# Refining a minibinder against a bacterial cyclic nucleotide-binding domain-containing protein

Target sequence: MRRPDPDFTKYADFFDKKNIKEYKAGEYVFQKGDKGDCMFVVLDGQVEVVAEDRVLSVIEKGYIFGEMALIDSSPRSADVRALSDCTLASIDEYAFRFLVKRMPNFTLDILSVMANRLRSVNASLHLHH

Starting binder sequence: MSDDDDDDDELRERRASNLEALDEFIDAVAEFLENPDDPEVRRKYREAAEKMKRKLEEMSKDIGPDELPSWLRFVLAVIEEMERELLGQ

Predicted complex (target, then binder):
Amino acid sequence: MRRPDPDFTKYADFFDKKNIKEYKAGEYVFQKGDKGDCMFVVLDGQVEVVAEDRVLSVIEKGYIFGEMALIDSSPRSADVRALSDCTLASIDEYAFRFLVKRMPNFTLDILSVMANRLRSVNASLHLHH
Amino acid sequence: MSDDDDDDDELRERRASNLEALDEFIDAVAEFLENPDDPEVRRKYREAAEKMKRKLEEMSKDIGPDELPSWLRFVLAVIEEMERELLGQ
């Protein structure tokens, strides 16, 4: 049985307050081509991922984004902007390793979100049969 | 009837197979976290992790390590960290 999508706000007490920032609707969190050294958790509100003038996905409270730049050091591959006023926590490599070590369920939660995101991306490629 | 573009069909099947392996790995991790001392649960985790590692190696031979999907590189990094910190290996 598949577990429901996790709510990453349960890890909020372990995020350093200096890494929690508020964004106003329409404000960019990052843009395609920016250097990335962290991933994000949506603590409140929503953001949208935009590539080539298309909204690829909406990331809601409790979910993560931007994890690829943390892993492969590549530039951000899309724009991410606040869809509503939102509060985000940033997680750099040190914080990521700390969470995996001290909070093993964090690893399971990330893997679950990654799998569900890959399913959503495959559906958006218009494979109808 | 399928199109004659075998490359697109192979990519679609590869993605589906990778998602199945990831789901199996996630289930194995969940069982391990609930019953970490059970030898069968530990063996199931090691088998699922090895399967994911083999898929990464096979893709690296086909397309080169710099062209691997980022999600697969992320999963490998998570596996390595779990083995280092949680299994004592």

The site on this cyclic nucleotide-binding domain-containing protein was largely helical, with a hydrophobic middle and charged edges. The first helix of the 89-residue binder lay along target L108, L111, A115 and L118, and binder D23 formed a salt bridge with target R119. The binder's third helix covered target M68, I71, F96 and M114 and reached toward target R97 and K101.

All structures and outcomes described here came from computation, and none was measured in the laboratory. Each step mutated the best design so far, called the template, and was judged against it. Mutations always refer to the binder, and only helpful steps were carried forward.

## Step 1: E81R

E81R was predicted to be harmless, and the template stayed as it was. Binder E81 had formed a salt bridge with target R97 and rested against target V100. The arginine paired with target E93 instead, while binder D27 gained a salt bridge to target R3. With both charges available nearby, one ion pair may simply have replaced another.

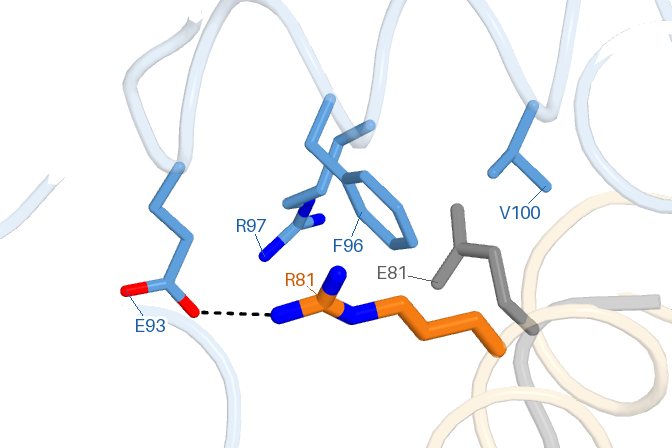
E81R beside target E93, F96, R97 and V100, with the old side chain in gray, the new one in orange and target residues in blue. Dashes in these pictures mark polar contacts in a single prediction; the description keeps to bonds found in a majority of the models.

## Step 2: R12Q

The prediction for R12Q was neutral, so it was not kept. Neither side chain held a steady contact with the target. Elsewhere, the salt bridge from binder E81 to target R97 was among the contacts lost, at no apparent net cost.

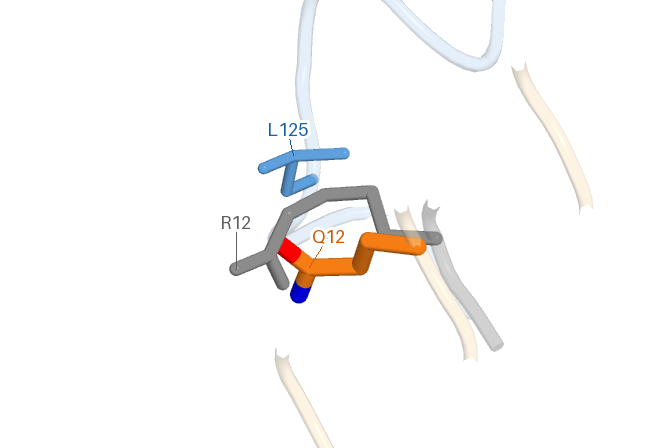
R12Q near target L125, with the old binder superimposed on the new pose.

## Step 3: E34W and W71L

Together, E34W and W71L were predicted to be harmful and were discarded. Binder E34 had made no stable contact, whereas W71 had lain against target M114 and L118. The mutant could not be placed reliably on the target, so there were no new contacts to interpret, and neither mutation could be blamed alone.

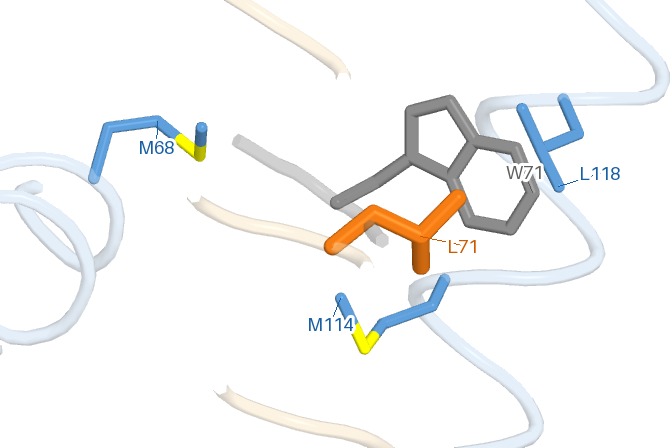
W71L with target M68, M114 and L118.

## Step 4: E34D

E34D came out as harmless in the prediction, leaving the template unchanged. It shortened an acidic side chain that had no lasting target contact before or after, which probably explained the lack of effect.

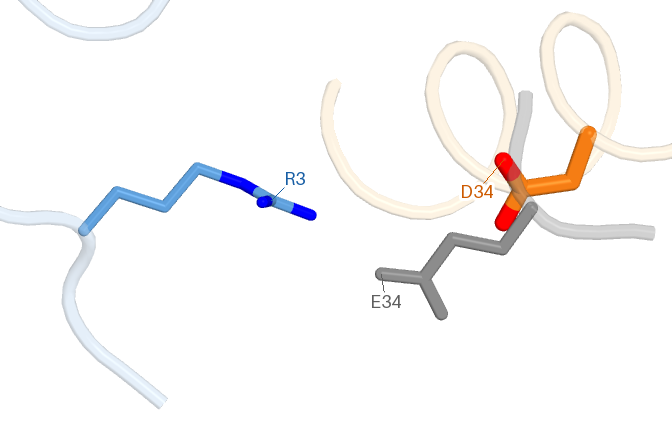
E34D shown with target R3.

## Step 5: L22A

L22A was predicted to be harmful and was dropped. Binder L22 had packed against target A115, and the alanine variant had no dependable placement. A small target residue such as alanine leaves room for a larger partner, so leucine may have been needed to fill that space with nonpolar bulk.

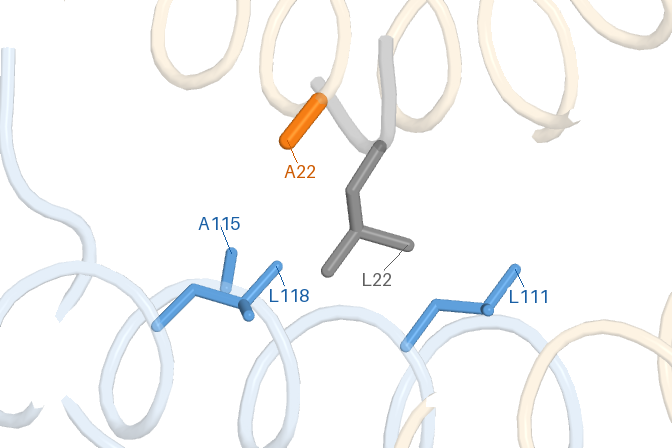
L22A among target L111, A115 and L118.

## Step 6: M1N and D27E

The pair M1N and D27E made no appreciable predicted difference and was not retained. Binder position 1 had no steady contact in either form. Binder D27 had grazed target R2, and E27 grazed target R3, so the same charge stayed at the fringe of the same basic segment.

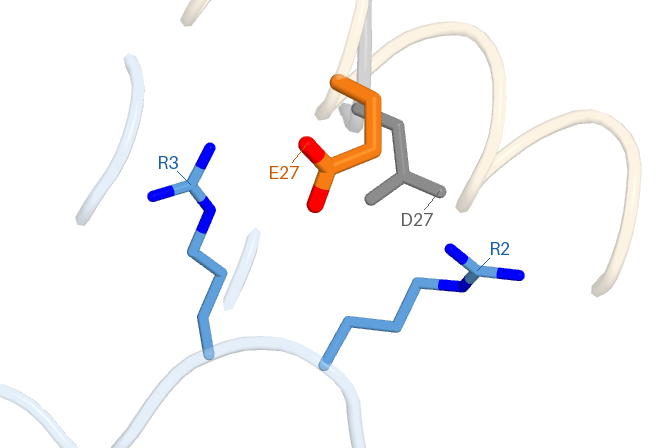
D27E near target R2 and R3.

## Step 7: V29G

V29G was predicted to be helpful and entered the template. Binder V29 had packed against target L108, which the glycine only brushed. Binder D27 gained a salt bridge with target R3, while binder A30 and E81 lost their packing against target L108 and V100, respectively.

Glycine usually destabilizes a helix, and these contacts did not clearly explain the gain. Removing the branched side chain may have let the helix settle differently against the target.

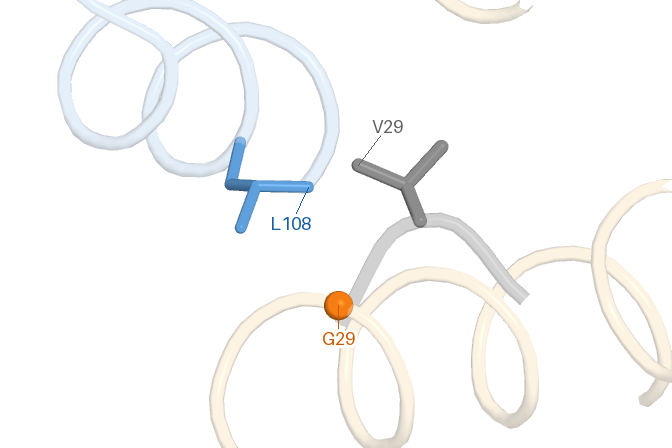
V29G opposite target L108.

## Step 8: W71Q

The computation found W71Q helpful, and it was carried forward. The tryptophan had pressed on target M114 and L118, whereas the glutamine made only glancing contact with these and with target M68 and R117. Meanwhile, binder F74 gained packing against target E67 and M68, and binder E81 returned to target V100. The bulky ring may have kept its neighbors from seating well, a reminder to look beyond the mutated residue.

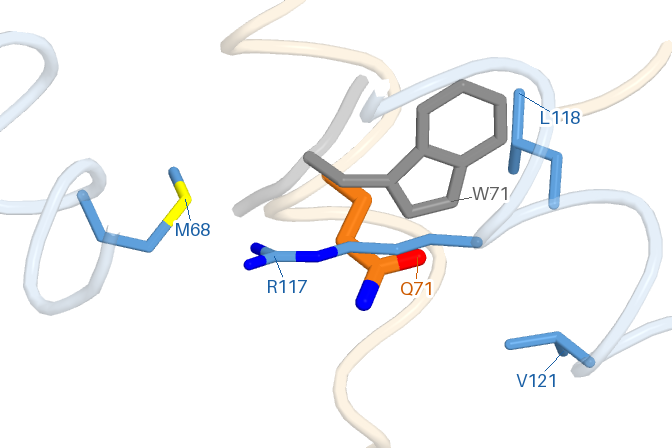
W71Q with target M68, R117, L118 and V121, with the old binder overlaid on the new pose.

## Step 9: L19Q

L19Q was predicted to be very harmful, so the template kept its leucine. Binder L19 had contacted target L118 and R119, but the glutamine held only R119. Binder D23 and I26 also lost their contacts with target R3, and new ones elsewhere did not compensate. A polar amide was probably a poor partner for the hydrophobic surface of target L118.

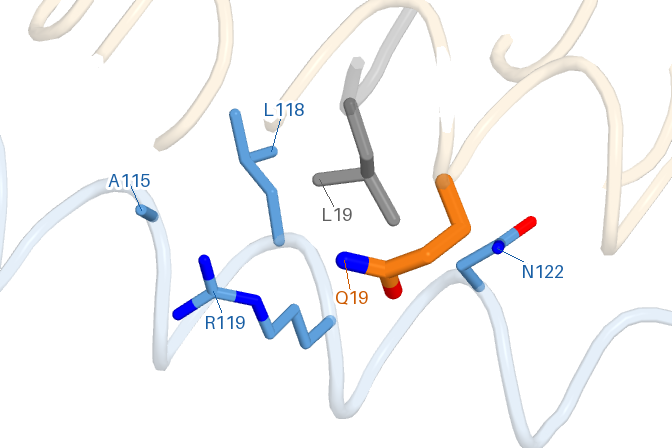
L19Q beside target A115, L118, R119 and N122.

## Step 10: A30L and V75N

Combining A30L with V75N was strongly harmful in the prediction, and both were rejected. Binder L30 packed against target L108, which alanine had only skimmed. Binder V75 had touched target L111 and M114, and the asparagine kept only M114. The whole binder shifted, taking its L19 off target L118 and R119. An amide among nonpolar residues was a plausible cause, but so was the added bulk at position 30.

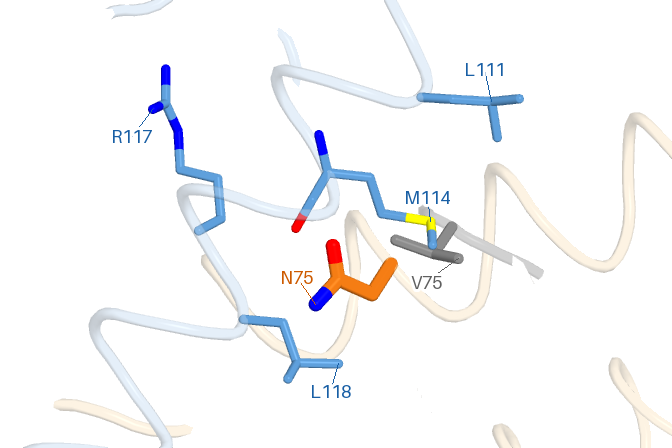
V75N among target L111, M114, R117 and L118.

## Step 11: D8R and L19I

D8R and L19I were jointly predicted to be helpful, and both joined the template. Binder D8 had lacked a steady contact, but the longer arginine reached target L125 and L127. Binder I19 preserved the packing on target L118 and R119, consistent with a hydrophobic preference there. Binder L11 and P65 also picked up target L125, and binder R12 met target N122. The extended interface may have produced the gain, though neither mutation was tested alone.

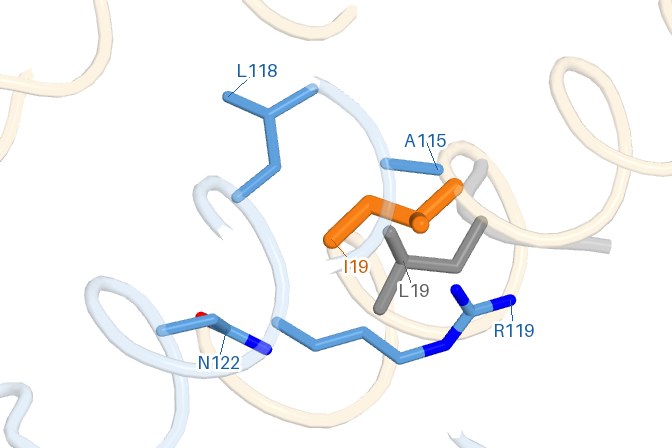
L19I beside target A115, L118, R119 and N122.

## Step 12: L22T and R73Y

The predicted effect of L22T with R73Y was severely harmful, and the template stood. Binder T22 still met target A115, as leucine had. Binder R73 had lightly touched target M68 and I71, while the tyrosine found no stable partner. The pose moved, with binder R15 gaining hydrogen bonds to target N122 and L125 as binder R12 and R8 lost contacts there. Threonine is smaller and more polar than leucine, so the result fitted that of L22A, but R73Y could also have contributed.

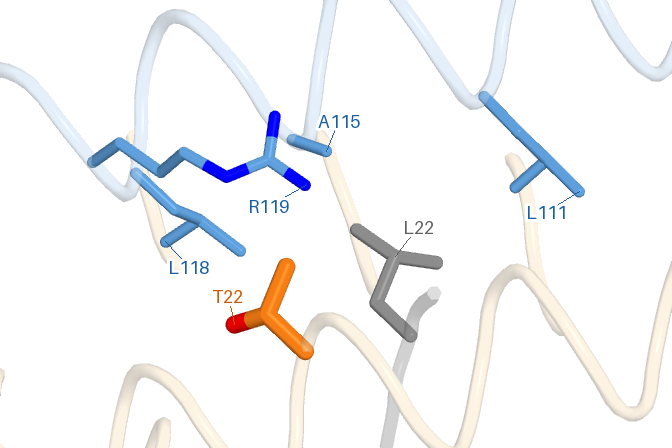
L22T with target L111, A115, L118 and R119.

## Step 13: D7S and V78I

D7S and V78I were predicted to be harmless and were not adopted. Binder position 7 gave up a marginal contact with target L127, and I78 packed against target F96 and L111 just as valine had. Binder F74 gained contact with target F96 while binder E81 lost it. The extra methyl group seemed to be accommodated without benefit.

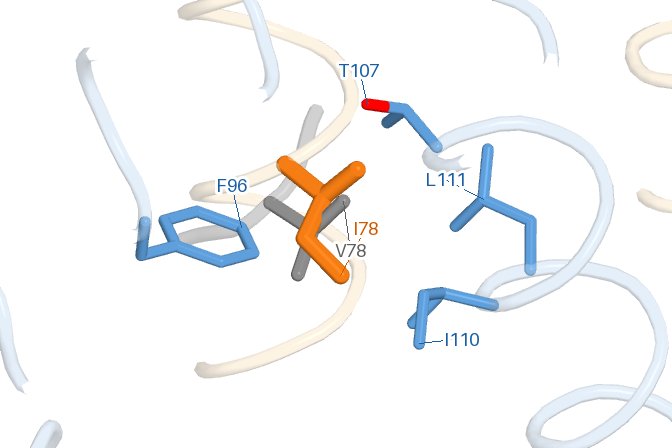
V78I among target F96, T107, I110 and L111.

## Step 14: L11F

With L11F the prediction was essentially unchanged, so leucine stayed. Both side chains lay against target L125, although binder R8 lost its own contact with that residue. This edge of the site apparently accepted either an aliphatic or an aromatic partner.

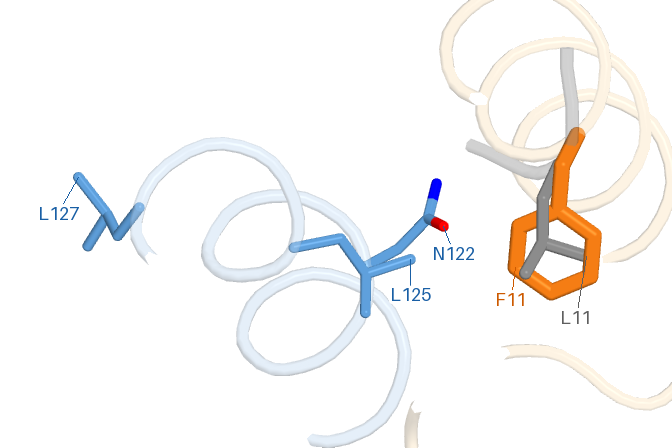
L11F near target N122, L125 and L127.

## Step 15: A77F and E85V

A77F together with E85V was predicted to be helpful, and the pair was kept. Binder A77 had scarcely reached target I71, whereas the phenylalanine packed against target L70, I71 and F96. Binder V85 retained the glutamate's contacts with target V100 and K101, and binder R12 gained a hydrogen bond to target H126. Covering a hydrophobic patch with an aromatic ring was an attractive explanation, but the valine's share could not be separated.

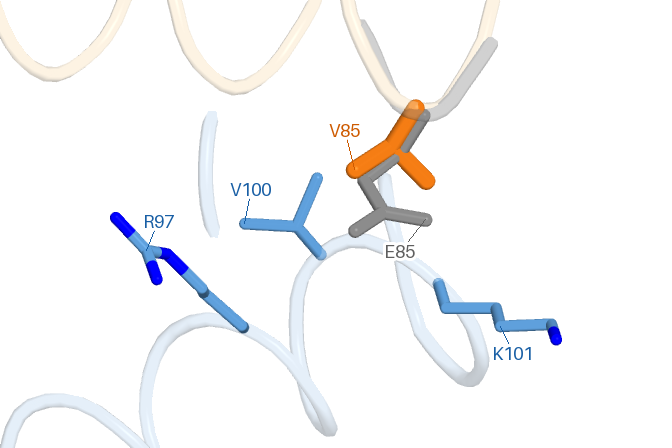
E85V beside target R97, V100 and K101.

## Step 16: R12A

R12A was computed to be harmless, and the template retained arginine. The alanine lost the packing on target N122 and the hydrogen bond to target H126, but kept the backbone hydrogen bond to N122. Backbone interactions can survive the removal of a side chain, and the arginine's other contacts apparently added little.

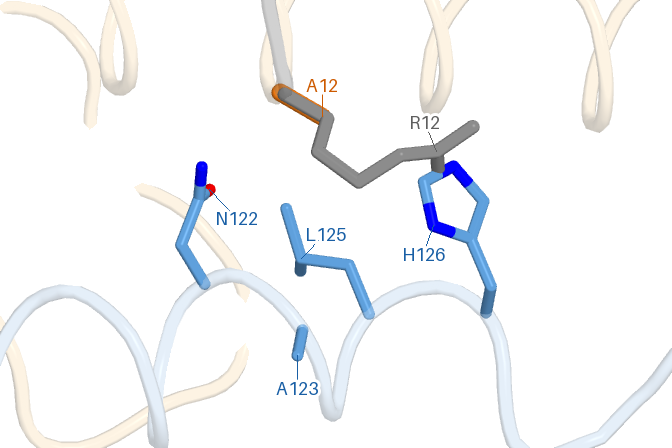
R12A with target N122, A123, L125 and H126.

## Step 17: F74Q

F74Q was predicted to be harmful and was set aside. Binder F74 had nestled among target M39, I64, E67, I71, I110 and M114, while the glutamine touched only target M68 and I71. Nearby, binder S70 lost target M68 and binder Q71 lost target M114. The smaller, polar side chain probably could not fill this mostly hydrophobic pocket.

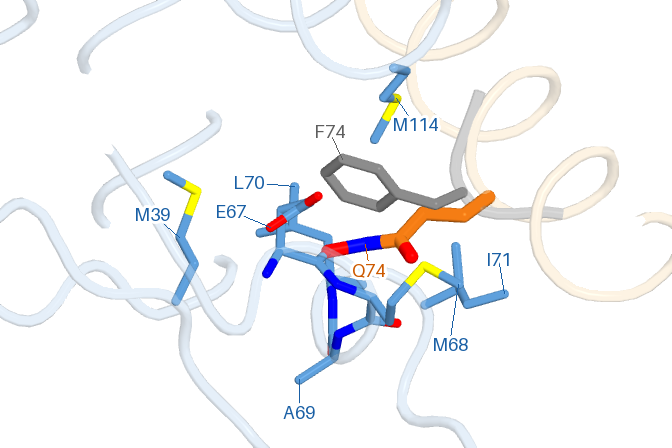
F74Q with target M39, E67, M68, I71, M114 and their neighbors.

## The resulting design

The best design was the template from step 15: MSDDDDDRDELRERRASNIEALDEFIDAGAEFLENPDDPEVRRKYREAAEKMKRKLEEMSKDIGPDELPSQLRFVLFVIEEMERVLLGQ

It carried D8R, L19I, V29G, W71Q, A77F and E85V. It was predicted to be far better than the starting binder, and its interface was modeled with confidence.

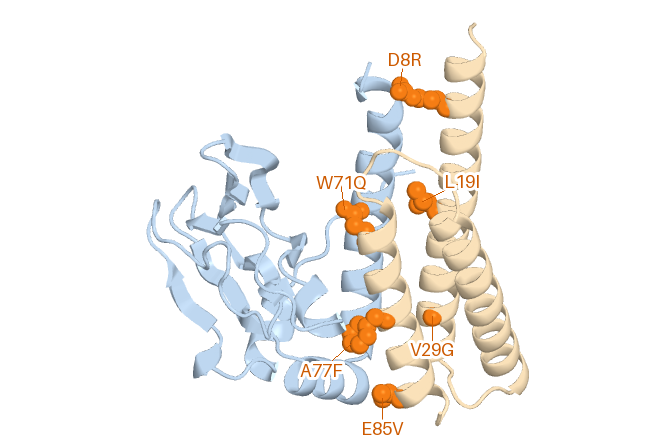
The whole final complex, with the target in pale blue, the binder in pale orange and side chains that differ from the start as orange spheres.

## What this target wants from a binder

The predictions favored a hydrophobic face shared between the binder's first and third helices. Single mutations supported leucine over glutamine at binder position 19, against target L118, leucine over alanine at 22, against target A115, and phenylalanine over glutamine at 74, in the pocket by target I71 and M114. Paired mutations gave less direct support for isoleucine at 19, valine at 75 and 85, phenylalanine at 77 and arginine at 8.

More bulk was not always preferred, since glycine at binder position 29 and glutamine at 71 each improved on a larger residue. At the rim, binder D23, D27 and E81 paired with target arginines, although E81 tolerated a charge reversal. Binder positions 11, 12 and 78 also accepted the substitutions tried.

The changes to avoid, according to these predictions, were polar side chains at binder positions 19 and 74, and possibly 75, and a smaller side chain at 22.